User: The target is a bacterial BolA family transcriptional regulator: MNPAEIVSMIQNEIPDAEVHPEGEGCNFKITVLSSEFAGKTMLQQHQRVNKILAPSLASGALHAVTLVTRTPA

The starting design is a nanobody: EVKLVESGGGLVQPGGSLRLSCAASGFTFSKYYMAWYRQTPGKQRDLVADIDTDGNTNYGDSVKGRFTISRDNTKNTVYLQMNSLKPEDTAVYYCTAGYELGDEMTMFSDSWGQGTQVTVSS

Here is the predicted structure of the unmutated complex.
């Protein structure tokens, strides 16, 4: 799976998201910034993104994903 | 070796209840976020509920108020209490684990159980 696909998948569901994938192949660290994360717990934030990526983990297009979620500065 | 075994599925009438269990071994259970997903034929897996290492929970919109996730770290087990079941809840339910370290969460494609079938029909 390439980084552009990861960005597109996330931005389709979270249009204002700033997405920074780091990695290659099927192993990525993905940082997602969005104002929608304000007031949410870390779990709620991670879940929002996990729901988007779960099909790719199930199919094996992604093997290992480390998520970091932030609000914009 | 991570091992997750789901159980508790079955056939139940609409409005009924089931309790799913996921027994975990091969990892330090207390350091892992745990989740339930479900999958109907021809569709992608959907998140049902999850619970982090501190016990905070989250639920999918279609199950809020009807399902409850809980964990027992002394038994290395996560549970899903399903009440007020509807035919659309019919699916294979999967348990999964994600490693939580600080503000980072890592998920792996091979941290899934084999699933347990839940069928809701009259």
């Amino acid at each position: 799976m390439n980084p552009a696909e990861i960005v597109s998948m996330i931005q389709n569901e979270i249009p204002d998201a700033e997405v920074h994938p780091e990695g290659e192949g099927c192993n990525f660290k993905i940082t997602v910034l969005s104002s929608e994360f304000a007031g949410k717990t870390m779990l709620q934030q991670h879940q929002r993104v996990n729901k988007i990526l779960a099909p790719s983990l199930a199919s094996g297009a992604l093997h290992a994903v480390t998520l970091v979620t932030r609000t914009p500065a | 070796e991570v091992k997750l075994v789901e159980s508790g599925g079955g056939l139940v009438q609409p409005g009924g209840s089931l309790r799913l269990s996921c027994a975990a071994s091969g990892f330090t259970f207390s350091k892992y976020y745990m989740a339930w997903y479900r999958q109907t034929p021809g569709k992608q897996r959907d998140l049902v509920a999850d619970i982090d290492t501190d016990g905070n929970t989250n639920y999918g919109d279609s199950v809020k108020g009807r399902f409850t996730i809980s964990r027992d770290n002394t038994k290395n087990t996560v549970y899903l209490q399903m009440n007020s079941l509807k035919p659309e809840d019919t699916a294979v339910y999967y348990c999964t684990a994600g490693y939580e370290l600080g503000d980072e969460m890592t998920m792996f494609s091979d941290s899934w159980g084999q699933g347990t079938q839940v069928t809701v029909s009259s």

How does it sit on the target?

Reply: With each chain numbered sequentially, CDR3 runs along a target strand: binder M105, M107 and S109 form backbone hydrogen bonds with target L67, V65 and the adjoining loop residue H63. Binder D103 and E104 make salt bridges to target R70 and K29. Binder Y33, L47 and D50 cover a helical patch around target L43 and Q47. All structures and binding outcomes here are computed, with no experiment behind them.

User: What does D103->Y do in CDR3?

Reply: Predicted binding is weaker than for the parent, meaning the best design so far. The aspartate pairs with target R70, touches M42 and has a backbone hydrogen bond to H46. Tyrosine cannot be placed reliably, but losing the charge is a likely cost.

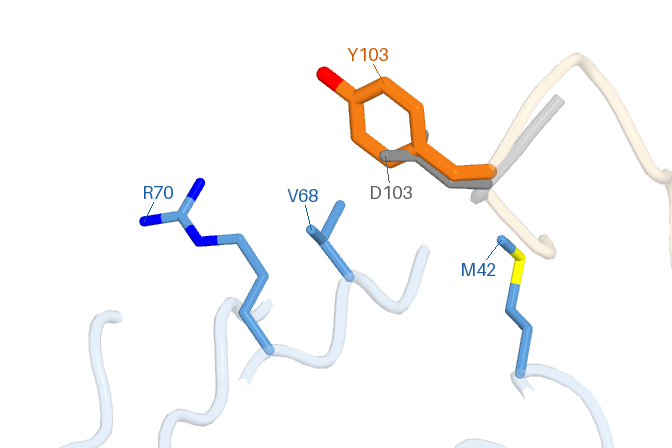
D103->Y near target M42, V68 and R70, with the old side chain gray, the new one orange and target residues blue. Throughout, dashed lines are the polar contacts of just the one model drawn; a bond that most other predictions lack is treated as absent in the text.

User: And M107->G, further along that loop?

Reply: Predicted binding is far weaker. Methionine rests against target N50 and L57, while the variant has no dependable pose. Glycine removes the side chain and may make the backbone too flexible to pair well with target V65.

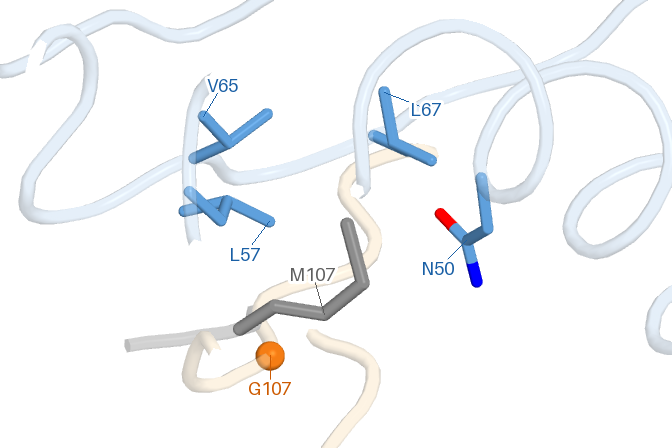
M107->G overlaid on the parent's pose, with target N50, L57 and V65.

User: What about M107->R?

Reply: Predicted binding is about the same. Arginine keeps the backbone bond to target V65 but loses the packing on N50 and L57, while binder N58 picks up target L43. This suggests that backbone pairing matters more here than those side-chain contacts.

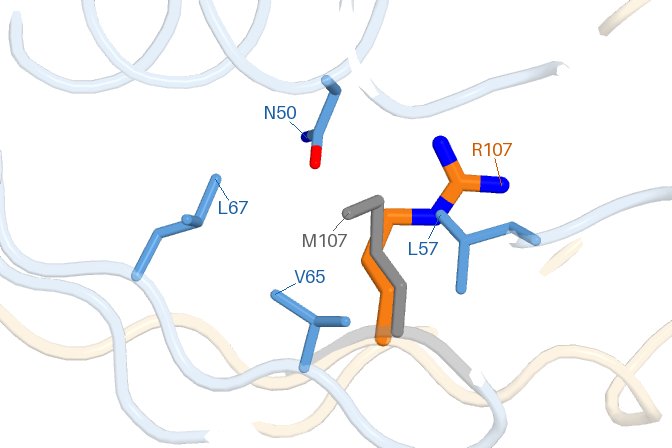
M107->R beside target N50, L57 and V65.

User: Suppose E104->V and M107->V come together?

Reply: The pair weakens predicted binding, and its placement is uncertain. Valine cannot reproduce the glutamate's salt bridge to target K29, and has less reach than methionine toward target L57. Either change could be responsible.

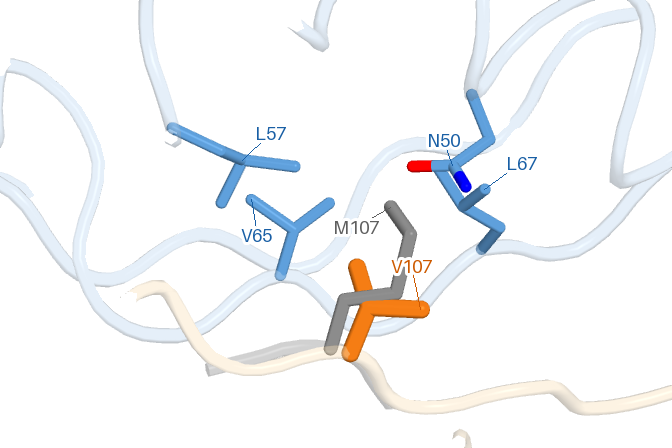
M107->V with target N50, L57 and V65.

User: How does M107->I compare?

Reply: It leaves predicted binding essentially level. Isoleucine preserves the methionine's contacts and adds target L67. In the framework, binder Y37 meets target Q47, and binder Q44 shifts from target P55 to K51. Another sizeable hydrophobic residue seems to fit without advantage, so the parent keeps M107.

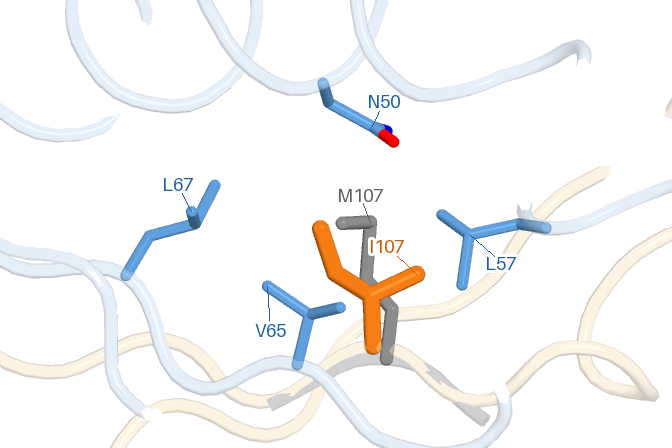
M107->I among target N50, L57, V65 and L67.

User: What happens with E104->Q plus T106->P?

Reply: Binding is predicted to be much weaker. In the parent, E104 pairs with target K29 and T106 hydrogen-bonds to target T66. No trustworthy pose emerges, but glutamine lacks the charge, and proline lacks the hydroxyl and could distort the paired strand. Their effects cannot be separated.

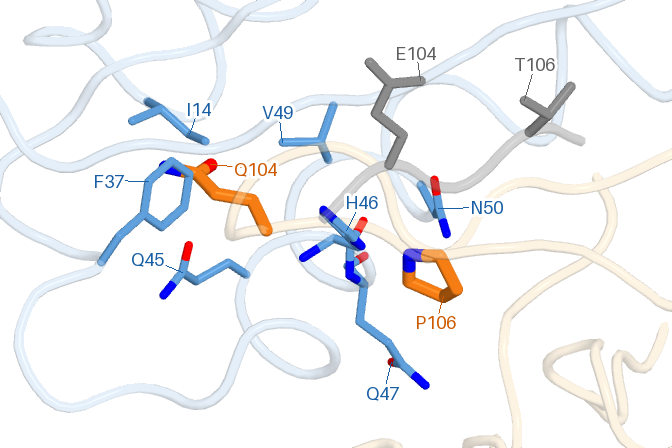
E104->Q and T106->P superimposed on the parent's pose, with target H46, Q47 and N50.

User: Does D110->H in CDR3 matter?

Reply: Predicted binding hardly moves. Neither residue makes a lasting contact with the target, which probably explains the tolerance. Binder Q44 loses its contact with target P55 at no evident cost.

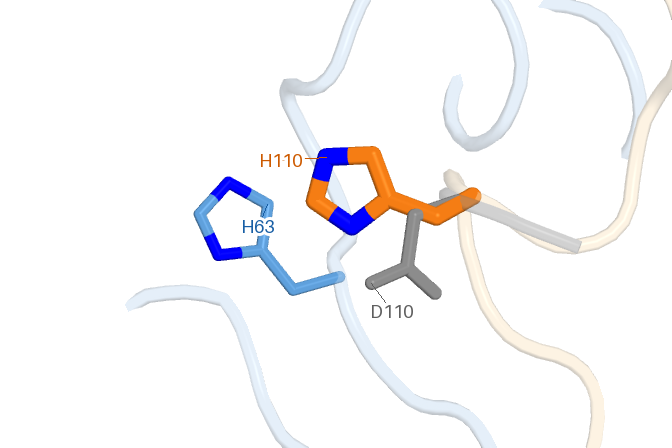
D110->H shown with target H63.

User: And D50->W in CDR2?

Reply: There is no real shift in predicted binding. Tryptophan lies against target L43 and Q47, as aspartate does, and also reaches target N50. The helix seems to accommodate the ring without rewarding it, and the parent stays as it is.

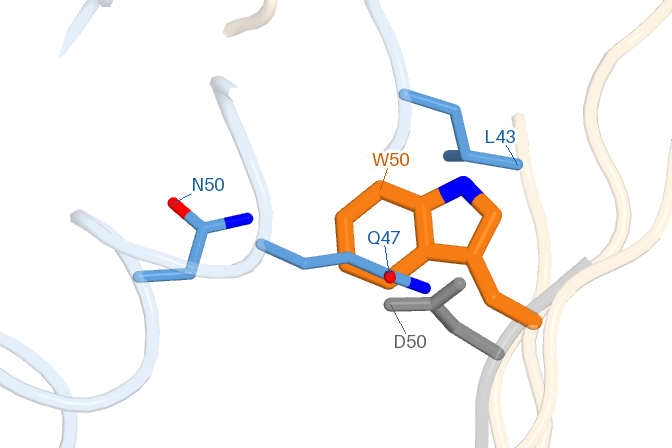
D50->W beside target L43, Q47 and N50.

User: What does E104->W do?

Reply: It gives weaker predicted binding. Glutamate lies across target T66 and V68 and ends in a salt bridge to K29. The tryptophan's position is unresolved, but a bulky neutral ring is plausibly a poor partner for that lysine.

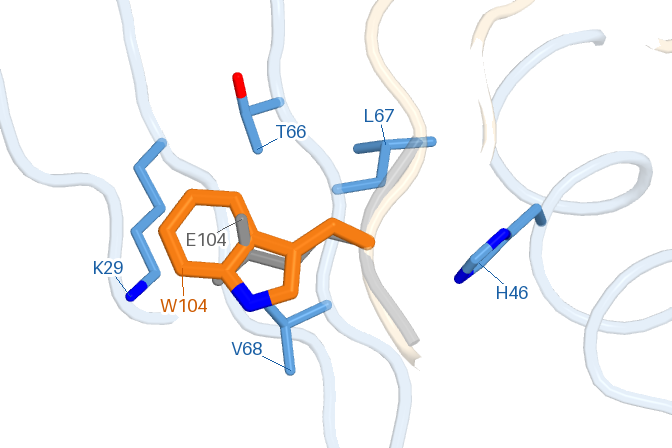
E104->W near target K29, T66 and V68.

User: How about M105->Q with D110->L?

Reply: Predicted binding weakens, with no reliable pose. Binder M105 packs against target H46, and a polar amide may suit that spot less well. Binder D110 has no stable contact, which makes position 105 the likelier cause, though this variant does not isolate it.

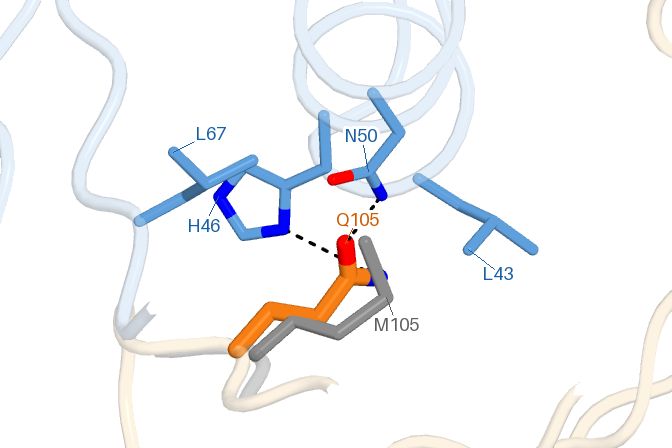
M105->Q with target L43, H46, N50 and L67.

User: And M105->L?

Reply: Predicted binding is far stronger, and this variant becomes the parent. Leucine keeps both the packing on target H46 and the backbone bond to L67. Binder N58 gains target L43, but it also does so with M107->R, to no benefit. The contacts therefore do not explain the gain; perhaps the less flexible leucine fills the same space more snugly.

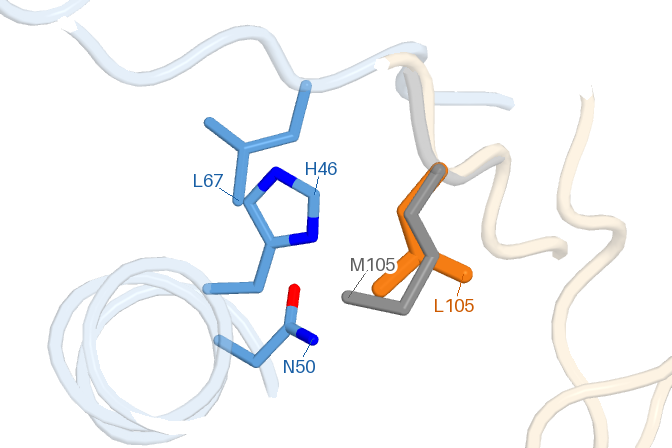
M105->L beside target H46, N50 and L67.

User: What follows from N58->H in CDR2 with S109->L in CDR3?

Reply: Much weaker binding is predicted. The parent's N58 touches target L43 and Q47, while S109 sits against target L57 and H63, pairing with the latter's backbone. The variant's geometry is uncertain: leucine could crowd the serine's site, histidine could fit the helix poorly, or both.

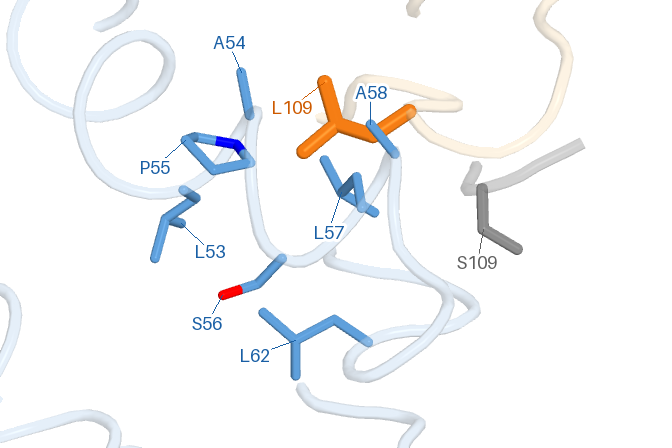
S109->L overlaid on the parent's pose, with target A54, L57 and A58.

User: How does E104->Y fare?

Reply: Predicted binding is far weaker. Tyrosine has no settled placement and no negative charge to offer target K29. Together with the tryptophan result, this suggests that aromatic bulk cannot replace the salt bridge.

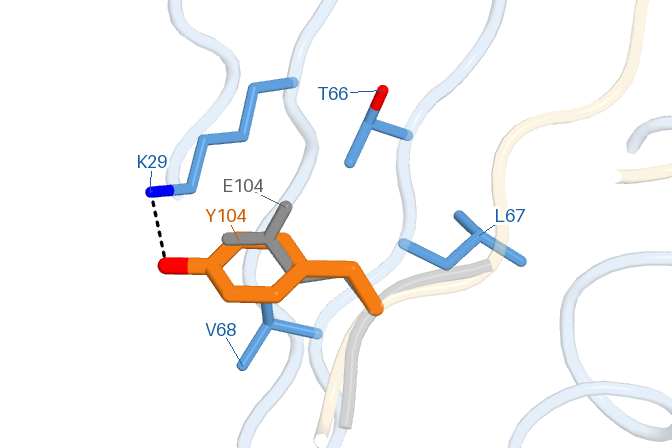
E104->Y near target K29, T66 and V68.

User: What about D52->E and N58->S, both in CDR2?

Reply: Together they weaken predicted binding. Both positions still touch target L43, serine trades packing on target Q47 for a hydrogen bond, and binder S109 gains a hydrogen bond to target H63. Reduced coverage of the helix or the longer acid may outweigh those bonds.

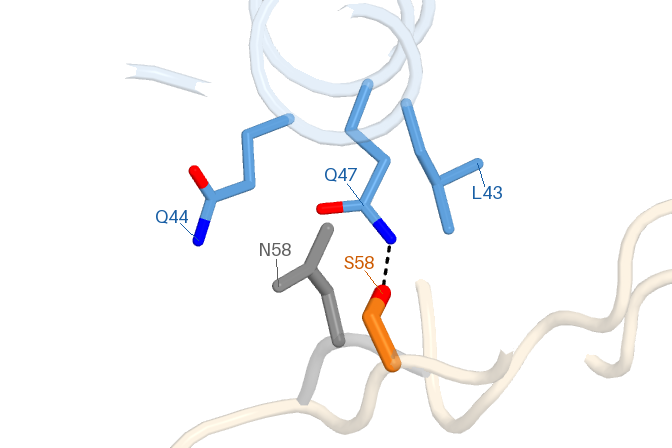
N58->S beside target L43, Q44 and Q47.

User: And D103->V?

Reply: The prediction is much weaker binding. Valine still touches target M42, but the salt bridge to R70 disappears. Since neutral tyrosine also fares poorly here, the charge appears to be what counts.

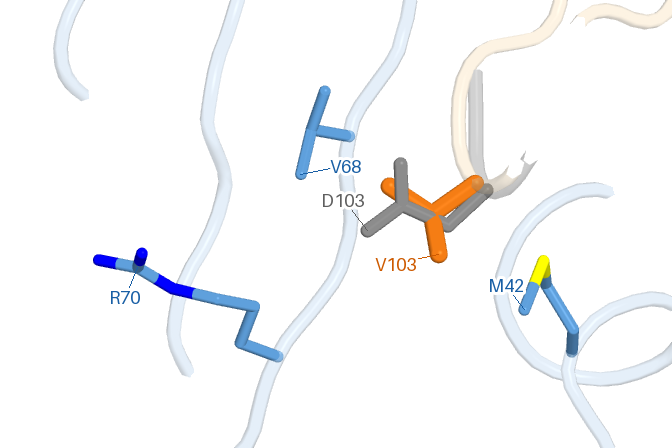
D103->V with target M42, V68 and R70.

User: What if D103->Q accompanies E104->F?

Reply: Predicted binding weakens sharply, and the variant cannot be positioned with confidence. Both acids that pair with target R70 and K29 become neutral. That fits the single changes at these positions, although each one's share is unknown.

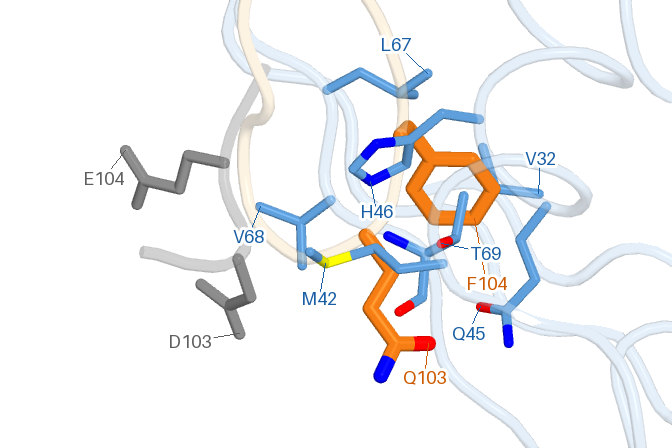
D103->Q and E104->F superimposed on the parent's pose, with target M42, H46 and V68.

User: What do T106->I and F108->W do in CDR3?

Reply: They strengthen predicted binding, and both pass into the parent. Isoleucine gives up the hydrogen bond to target T66 but still packs there, and tryptophan takes over the contact with target A64. Binder Y37 gains a hydrogen bond to the backbone of target N50, and binder M107 gains packing on target N50 and V65. Larger nonpolar surfaces may seat the loop better, but neither change can be credited alone.

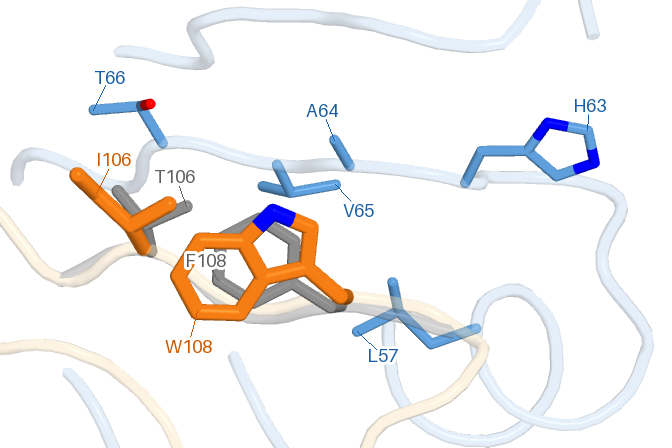
T106->I and F108->W along target H63, A64, V65 and T66.

User: How about N58->L?

Reply: Predicted binding becomes far stronger, making this the parent. Asparagine touches target L43 and Q47 and, by now, hydrogen-bonds to Q47. Leucine drops that bond but packs against both residues and target Q44, while binder D50 loses touch with target L43. This helical patch seems to prefer nonpolar coverage from position 58 over a hydrogen bond.

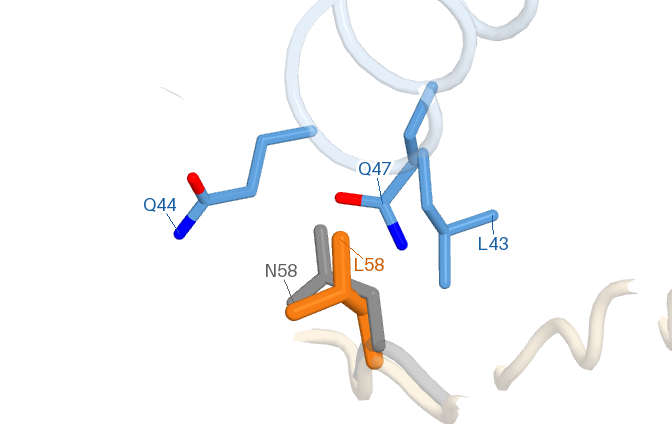
N58->L beside target L43, Q44 and Q47.

User: And Y33->W in CDR1 with L105->W?

Reply: That combination makes predicted binding far weaker. Binder Y33 packs on target L43 and hydrogen-bonds to N50, whereas W33 only grazes N50. Binder W105 keeps the leucine's contacts, reaches target L43 and hydrogen-bonds to H46, and binder D50 regains target L43. The lost tyrosine contacts or crowding at 105 may outweigh these additions.

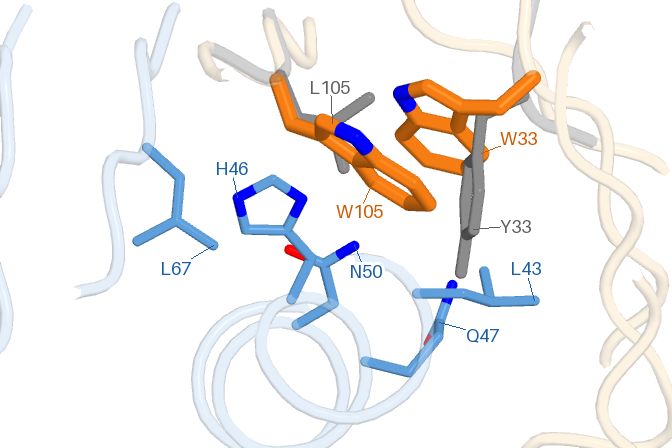
Y33->W and L105->W near target L43, H46 and N50.

User: Which design ranks best overall, and what does this target want from a binder?

Reply: The best carries N58->L, M105->L, T106->I and F108->W, with a confidently modelled interface and far stronger predicted binding than the start: EVKLVESGGGLVQPGGSLRLSCAASGFTFSKYYMAWYRQTPGKQRDLVADIDTDGNTLYGDSVKGRFTISRDNTKNTVYLQMNSLKPEDTAVYYCTAGYELGDELIMWSDSWGQGTQVTVSS

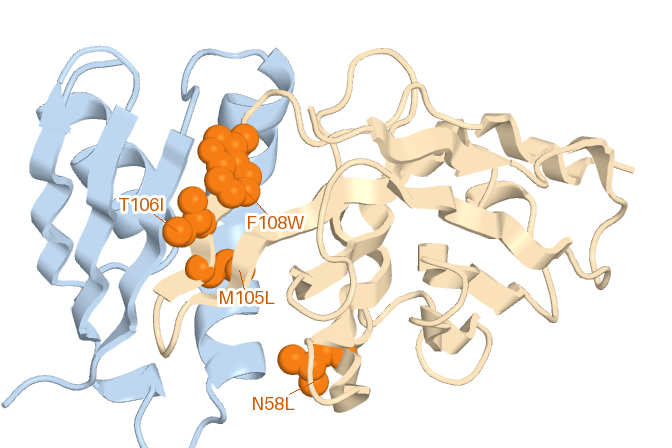
The whole final complex, with the target pale blue, the binder pale orange and side chains that differ from the start as orange spheres.

The predictions favor a CDR3 whose backbone at 105, 107 and 109 pairs with target L67, V65 and H63, with the acids D103 and E104 facing target R70 and K29. Leucine is preferred at 105, against target H46. Position 107 accepts methionine, isoleucine or arginine, and I106 with W108 is favored as a pair over target T66 and A64. On the helical face, they favor leucine at 58 across target L43, Q44 and Q47, with binder Y33 retained beside target L43 and N50.

They argue against neutralizing either acid or putting glycine at 107. Proline at 106, leucine at 109, glutamine at 105 and tryptophan at 33 or 105 are also suspect, though each appears only alongside another change. Extra contacts or hydrogen bonds alone do not ensure stronger predicted binding.